# Fitting a nanobody to a Rap1a/Tai family immunity protein

The target is a Rap1a/Tai family immunity protein from Methylobacterium oxalidis, possibly a single domain of it: MRRPLVWAVPLLLVSSVHVEAMSGNELHELCKAPSTSQRYALGLRYTLGEMSAADASGSARRSYCRAYGMKVEQAHRTVCRWLKLNPRHRHEAAGPLVGSALREIWPCAKQL

The starting binder is a nanobody (VHH) of 112 residues: EVQLVESGGGLVQAGGSLRLSCVASGITLGTGATAWYRQPPGNERDWVATILDDITNYADSVKGRFTVSRDNAKNTLYLQMNSLEPEDTATYYCWDASNKIWGQGTLVTVSS

Co-folded model of the target and the binder:
């Protein structure tokens, strides 16, 4: 079984670029996988990564305001539902879309 | 023509209840997050509550007292306000995230 020449060459790139290269369409596909599956877990980890990056960056004007006690699973379910309801945006990069989805439910006190 | 029209505001005694309505025309509310904001006299517009499908979220100051809901068949967003306090006095606006439009507002005055 001769592989995945397509995959062999960019293995390095897949591991290093995965979070930022993902589209909303790709994240939406992960959202549709069964919640016990590895694909769903990958999507959940993507949401966690974006939340962690937003928290570290302090980019509040484009960020949601994280409610005390917000769990990553609740955030990911929100992202997944938002992507379902917003097909027009799915072609965009997934990272900013995570922020947009979370901001609609957890807006900052100062509304932009 | 696209409009959001709030109604149900008025004068109410502290401890009382009001139900606000926001009727949409020219758009369908069920395609995205919809929210209530309020602007106290002399202050900035503050977020109150958001609904996206079955996901709801509330500002800490109104949790347990206010309930947001949406009737997609009537294309109407509601805010049930119980145990009203004088600090709830504000003009209440509805917001539709998908179309980025505001209603004209309805004034709620809570007297001591």
């Amino acid at each position: 079984m001769r592989r995945p020449l397509v995959w062999a060459v960019p293995l390095l790139l897949v591991s290093s670029v995965h979070v930022e290269a993902m589209s909303g369409n790709e994240l939406h596909e992960l959202c549709k996988a069964p919640s016990t599956s590895q694909r769903y877990a990958l999507g959940l980890r993507y949401t966690l990564g974006e939340m962690s990056a937003a928290d570290a960056s302090g980019s509040a004007r484009r960020s949601y305001c994280r409610a005390y006690g917000m769990k990553v699973e609740q955030a990911h379910r929100t992202v997944c539902r938002w992507l379902k309801l917003n097909p027009r945006h799915r072609h965009e990069a997934a990272g900013p879309l995570v922020g947009s989805a979370l901001r609609e439910i957890w807006p900052c006190a100062k509304q932009l | 023509e696209v409009q959001l029209v709030e109604s149900g505001g008025g004068l109410v005694q502290a401890g009382g209840s009001l139900r606000l309505s926001c009727v949409a025309s020219g758009i369908t509310l069920g395609t995205g997050a919809t929210a209530w904001y309020r602007q106290p006299p002399g202050n900035e517009r503050d977020w109150v509550a958001t609904i996206l499908d079955d996901i709801t979220n509330y500002a800490d100051s109104v949790k347990g007292r206010f309930t947001v809901s949406r009737d997609n068949a009537k294309n109407t967003l509601y805010l049930q306000m119980n145990s009203l306090e004088p600090e709830d006095t504000a003009t209440y606006y509805c917001w539709d995230a998908s179309n980025k439009i505001w209603g004209q507002g309805t004034l709620v005055t809570v007297s001591s």

Residues are numbered sequentially along each chain, not by an antibody scheme. All structures and binding outcomes here come from computational prediction, and none has been measured.

The site is largely helical. One stretch of the target presents Gln74, Arg77, Thr78, Arg81, Trp82 and Leu85, while another presents Glu104 and Ile105 before running into a loop at Trp106 and Pro107.

The starting binder relies mainly on its second complementarity-determining region, CDR2. Its Asp53, Asp54 and Ile55 gather around target Arg81, and its Thr50, Leu52 and Asn57 meet target Ile105. Binder Ala33 in CDR1 and Ala97 in CDR3 rest against target Glu104, while the binder's framework residues Tyr37 and Trp47 reach target Gln111 and Pro107, respectively.

## CDR2 along the target's helices

N57Q, compared with the starting design, is predicted to reduce affinity for the target. Binder Asn57 hydrogen-bonds to the backbone of target Ile105 and lies against that residue and Trp106. Glutamine carries the same amide one carbon farther out, which may spoil the geometry, but the variant cannot be placed reliably enough to tell. Asn57 stays.

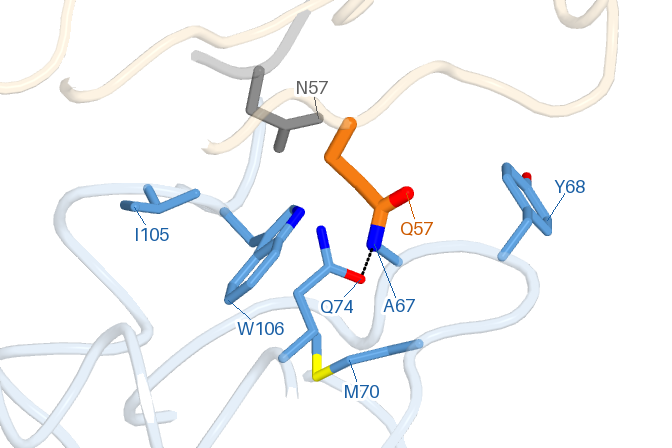
N57Q, with the old side chain in gray, the new one in orange, and target Ala67, Tyr68, Met70, Gln74, Ile105 and Trp106 in blue. The close-ups each come from a single predicted structure, whose polar contacts are dashed; a bond that most other predictions lack is treated as absent in the text.

If D54R is made, binding is likely to be poorer than in the starting design. Binder Asp54 forms a salt bridge, a pairing of opposite charges, with target Arg81. No dependable complex emerges for the variant, but arginine would presumably turn that attraction into repulsion. The substitution is dropped.

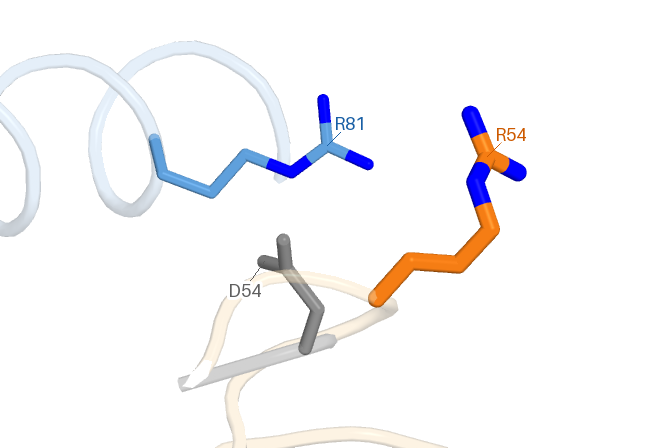
D54R beside target Arg81.

Under L52T/D54Y, predicted binding is worse, and the starting design stands. Binder Leu52 covers a hydrophobic patch of target Trp82, Leu85 and Ile105. Threonine offers less nonpolar surface, and tyrosine at 54 lacks the charge that pairs with target Arg81. Either could be responsible, and the new contacts are uncertain.

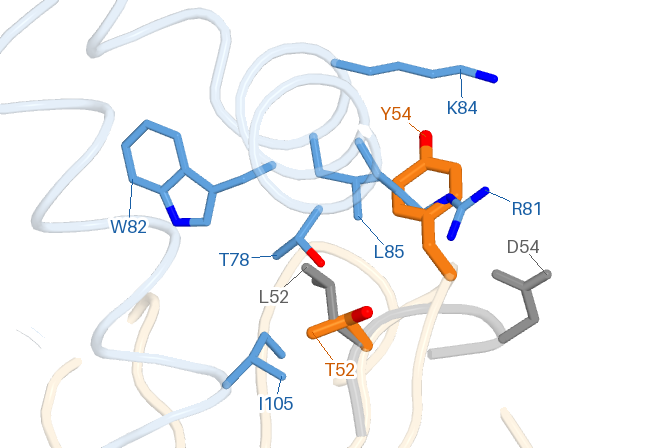
L52T/D54Y laid onto the earlier design's pose, with target Thr78, Arg81, Trp82, Lys84, Leu85 and Ile105.

T50S/N57L, compared with the starting design, is predicted to enhance affinity greatly. Binder Ser50 keeps threonine's contact with target Ile105. Binder Leu57 gives up the hydrogen bond to Ile105 and lies against target Gln74 and Trp106.

The whole binder shifts. Its Tyr37 leaves target Gln111 and takes over hydrogen bonding to the Ile105 backbone, its Trp47 moves from target Pro107 to Trp106, and its Asp53 reaches target Leu85. A smaller residue at 50 and a nonpolar one at 57 may permit a better seating, though this design cannot divide the credit. Both substitutions are carried forward in the best design so far.

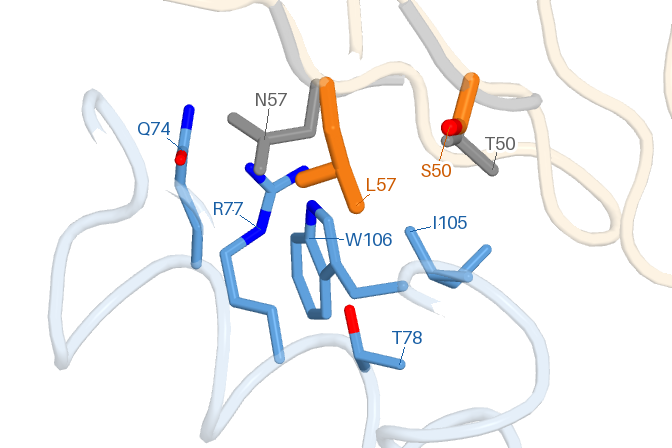
T50S/N57L, with the old binder laid onto the new pose, among target Gln74, Arg77, Thr78, Ile105 and Trp106.

If D54E is made, binding is likely to be far poorer than in the best design so far. Glutamate retains the charge that binder Asp54 offers target Arg81, yet the variant has no well-defined position on the target. This suggests that the salt bridge, or the loop carrying it, depends on side-chain length as well as charge. Asp54 is kept.

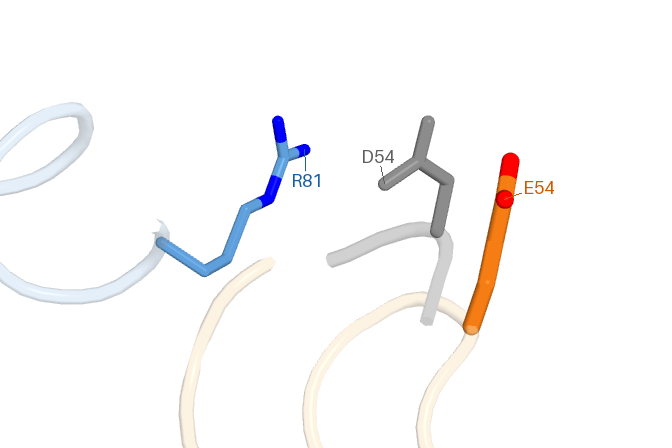
D54E beside target Arg81.

Under I55L, predicted binding is better. Both isomers lie against target Arg77 and Arg81, whose long aliphatic stems can support hydrophobic packing. Elsewhere, binder Trp47 gains contact with target Ile105, binder Leu52 with target Trp82, and binder Tyr93 with target Leu112, while binder Leu57 loses target Trp106. Moving the side-chain branch away from the backbone may help the loop settle. I55L joins the best design so far.

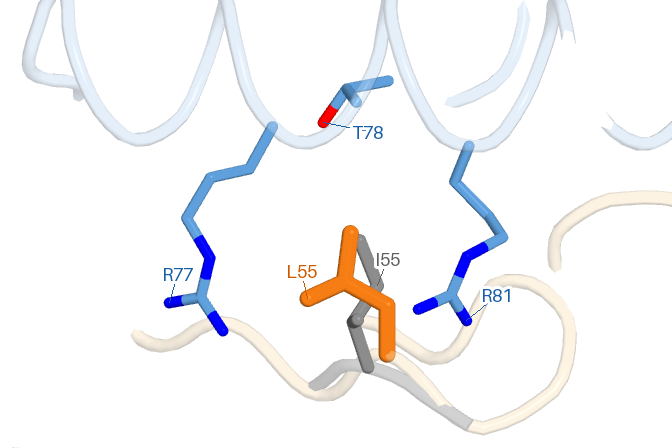
I55L with target Arg77, Thr78 and Arg81.

L57M, compared with the best design so far, is predicted to leave affinity about the same. Methionine meets target Gln74 as leucine does, and the only contact lost is between binder Tyr93 and target Leu112. The position seems to accept either nonpolar side chain, and Leu57 is retained.

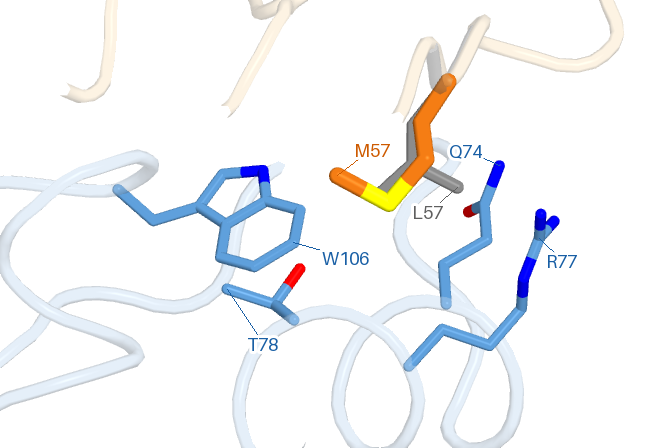
L57M with target Gln74, Arg77, Thr78 and Trp106.

If S50I/D53R is made, binding is likely to be much poorer. Binder Ser50 sits against target Ile105, while binder Asp53 touches target Leu85 and forms a salt bridge with target Arg81. Isoleucine could crowd the first site and arginine could repel Arg81, but the modelled complex is too uncertain to show either. Neither is kept.

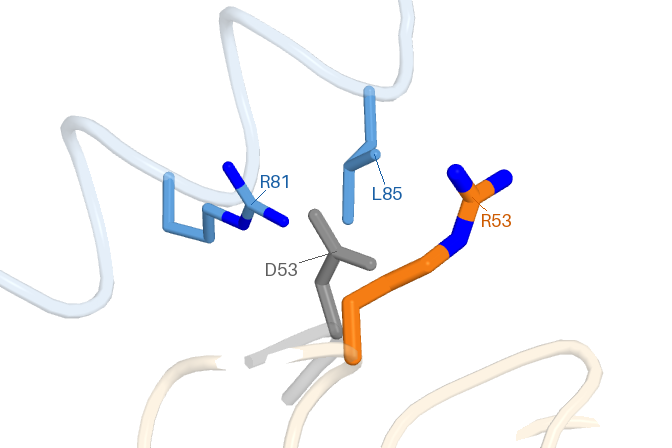
The D53R substitution with target Arg81 and Leu85.

Under S50E, computed binding is far worse, so Ser50 stays. The variant's placement is unresolved, but glutamate would bring a longer, charged side chain to where serine meets the hydrophobic target Ile105, next to the acidic Glu104. Both bulk and charge are plausible costs.

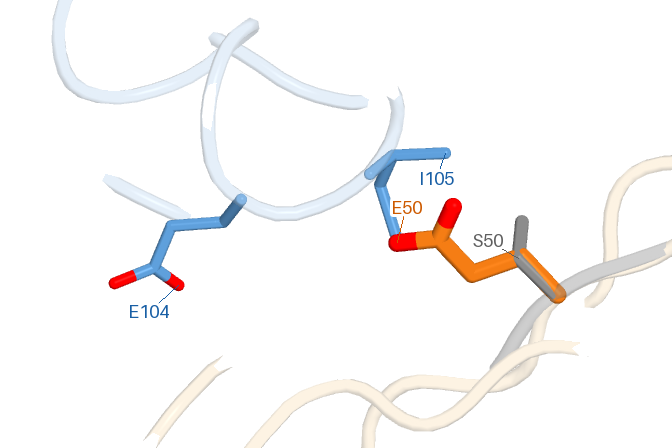
S50E laid onto the earlier design's pose, with target Glu104 and Ile105.

## CDR3 and CDR1 at the flanks

A97N, compared with the best design so far, is predicted to reduce affinity. Asparagine preserves alanine's contact with target Glu104. However, binder Ala33, Leu52 and Tyr93 lose target Ile105, Trp82 and Leu112, respectively, while binder Leu57 regains target Trp106. The larger side chain may nudge the binder out of its seat, and it is not adopted.

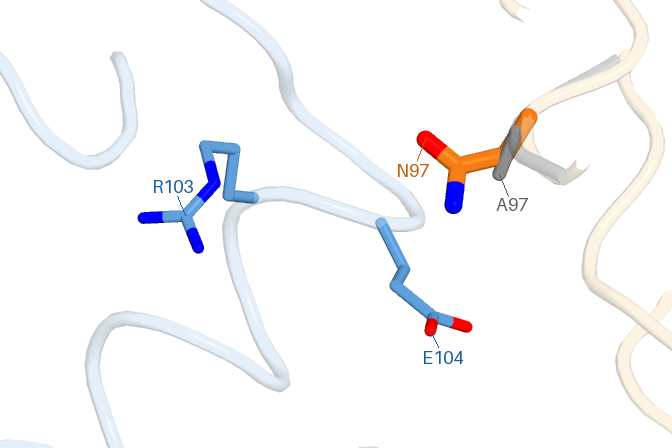
A97N with target Arg103 and Glu104.

If T31N is made, binding is likely to be comparable. Binder Thr31 in CDR1 has no consistent partner, and asparagine only grazes target Leu85. Binder Tyr93 again parts from target Leu112 without evident cost. Position 31 appears peripheral, and threonine remains.

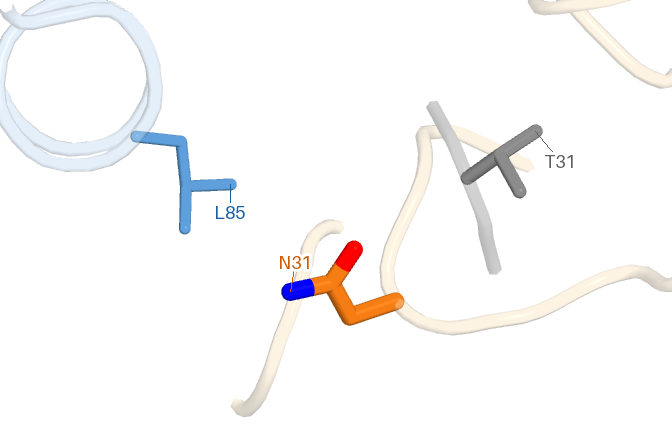
T31N, with the old binder laid onto the new pose, near target Leu85.

Under A97T, predicted binding is far worse. Binder Ala97 needs room for only a methyl group against target Glu104, whereas threonine branches right beside the backbone. Crowding is a reasonable inference, although there is no trustworthy arrangement of the variant to inspect. The substitution is discarded.

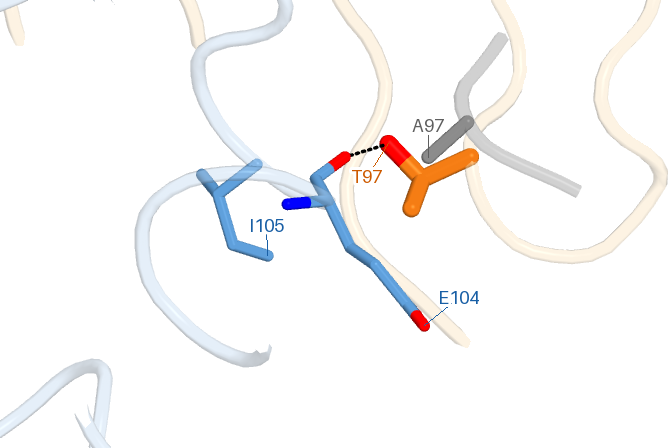
A97T with target Glu104 and Ile105.

## Around target Arg81

G32N/D54Y, compared with the best design so far, is predicted to reduce affinity sharply. Binder position 32 makes no lasting contact before or after. Binder Tyr54 still lies against target Arg81 but cannot form the salt bridge, and binder Trp47 trades target Ile105 for Met70. The lost charge is a likely cause, though replacing glycine could also strain CDR1. Both are dropped.

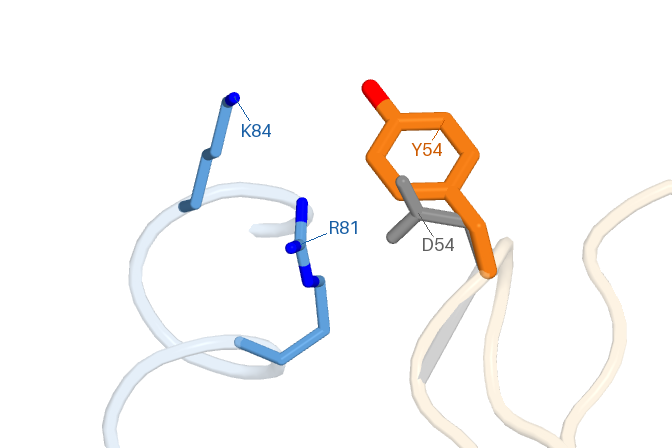
The D54Y substitution with target Arg81 and Lys84.

If L52D/A97Y is made, binding is likely to be far poorer. Aspartate puts a charge where binder Leu52 nestles among target Arg81, Trp82 and Leu85, and tyrosine puts a large ring where binder Ala97 meets target Glu104. The variant finds no reliable fit, and the two effects cannot be separated. Neither goes forward.

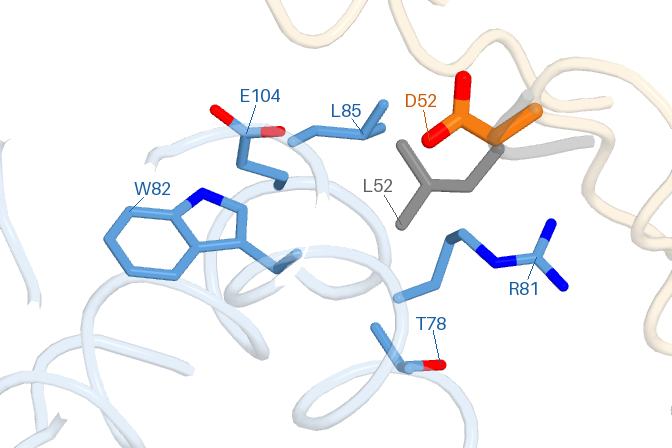
The L52D substitution laid onto the earlier design's pose, with target Thr78, Arg81, Trp82, Leu85 and Glu104.

Under D54W, modelled binding is much worse. Tryptophan is bulky and neutral, so it cannot reproduce the salt bridge to target Arg81, and its own contacts remain undetermined. Together with the arginine and glutamate designs, this points to a need for a short, acidic side chain. Asp54 stays.

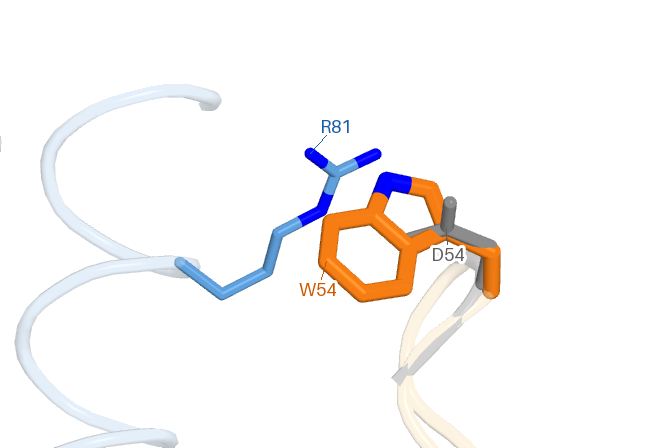
D54W beside target Arg81.

L55Y, compared with the best design so far, is predicted to reduce affinity greatly. Tyrosine keeps leucine's contacts with target Arg77 and Arg81, while binder Leu57 gains target Trp106 and binder Trp47 loses target Ile105. These modest changes do not explain so large a drop, though the rigid ring may fit less well. Leu55 is retained.

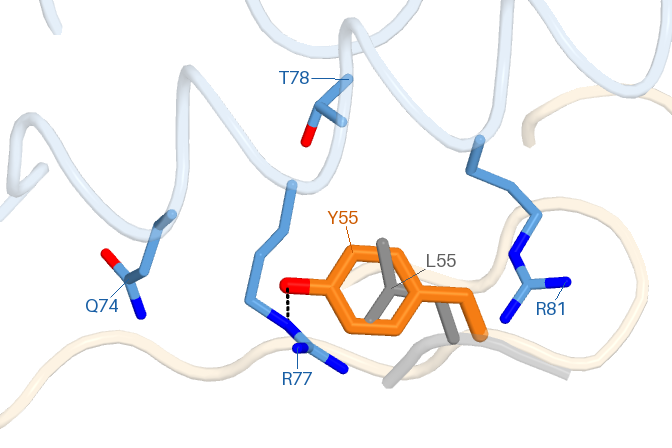
L55Y with target Gln74, Arg77, Thr78 and Arg81.

## Around target Glu104 and Ile105

If A97G is made, binding is likely to be better. Without alanine's methyl group, binder position 97 only brushes target Glu104. Binder Trp95 now reaches target Ile105, which binder Trp47 releases. Extra room or backbone freedom may let CDR3 settle against the target, consistent with the poorer predictions for asparagine and threonine. A97G enters the best design so far.

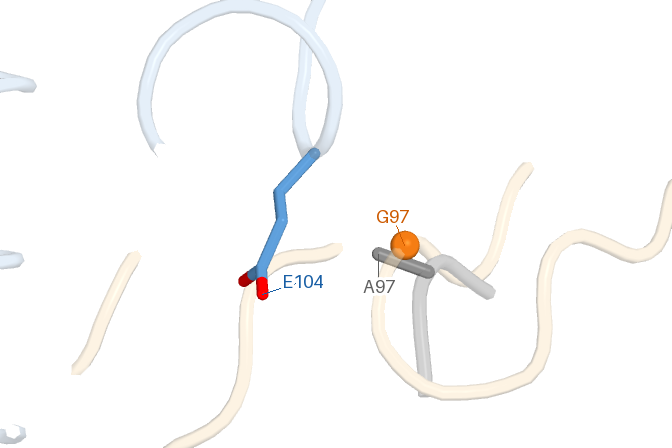
A97G beside target Glu104.

Under S50T/L55I, which restores two starting residues, predicted binding is far worse. Binder position 50 still meets target Ile105, and position 55 still meets target Arg77 and Arg81. But binder Leu52 slips from target Trp82 to Thr78, and binder Trp102 loses target Pro107. A new salt bridge from binder Asp53 to target Lys84 apparently does not compensate. Both restored residues branch near the backbone, which may disturb the fit, and neither is kept.

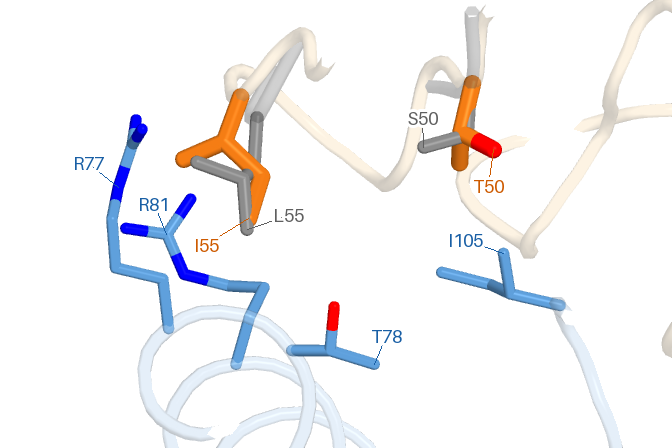
S50T/L55I with target Arg77, Thr78, Arg81 and Ile105.

S50T alone, compared with the best design so far, is predicted to reduce affinity, so Ser50 stays. Both residues touch target Ile105, and the contacts do not explain the difference. Threonine's extra methyl group may simply be too much for the space. The loss is smaller than with S50T/L55I, suggesting that binder Ser50 and Leu55 each contribute.

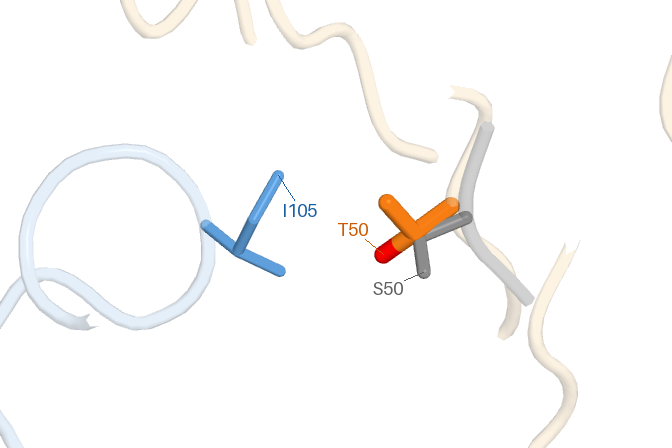
S50T beside target Ile105.

## The interface as a whole

The best design overall carries T50S/I55L/N57L/A97G: EVQLVESGGGLVQAGGSLRLSCVASGITLGTGATAWYRQPPGNERDWVASILDDLTLYADSVKGRFTVSRDNAKNTLYLQMNSLEPEDTATYYCWDGSNKIWGQGTLVTVSS

It is predicted to bind far better than the starting design, and its interface is modelled with confidence. Beyond the contacts already described, binder Trp95 hydrogen-bonds to the backbone of target Glu104, the backbone of binder Tyr58 hydrogen-bonds to target Gln74, and binder Asp60 forms a salt bridge with target Lys71. One possible weakness remains untested: binder Lys100 lies near the similarly charged target Arg103.

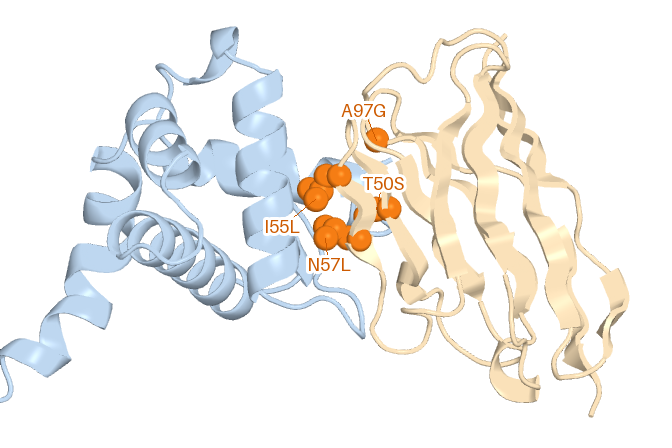
The final complex, with the target in pale blue, the binder in pale orange and the side chains that differ from the start as orange spheres.

Against this target, the predictions favor a binder that surrounds target Arg81 with both negative charge and nonpolar surface. On the binder, aspartate at 54 is the clearest preference, since even glutamate fares badly, and leucine is preferred at 55 over isoleucine or tyrosine. Binder Leu52 and Asp53 complete this group and look worth keeping, although each is changed only alongside another position. Leucine or methionine serves at 57, against target Gln74.

Near target Glu104 and Ile105, the predictions favor small binder residues, serine at 50 and glycine at 97, with binder Tyr37 and Trp95 supplying hydrogen bonds to the target's backbone. They disfavor added bulk at 50 or 97, a tyrosine ring at 55, and removing, reversing or extending the negative charge that binder position 54 presents to target Arg81.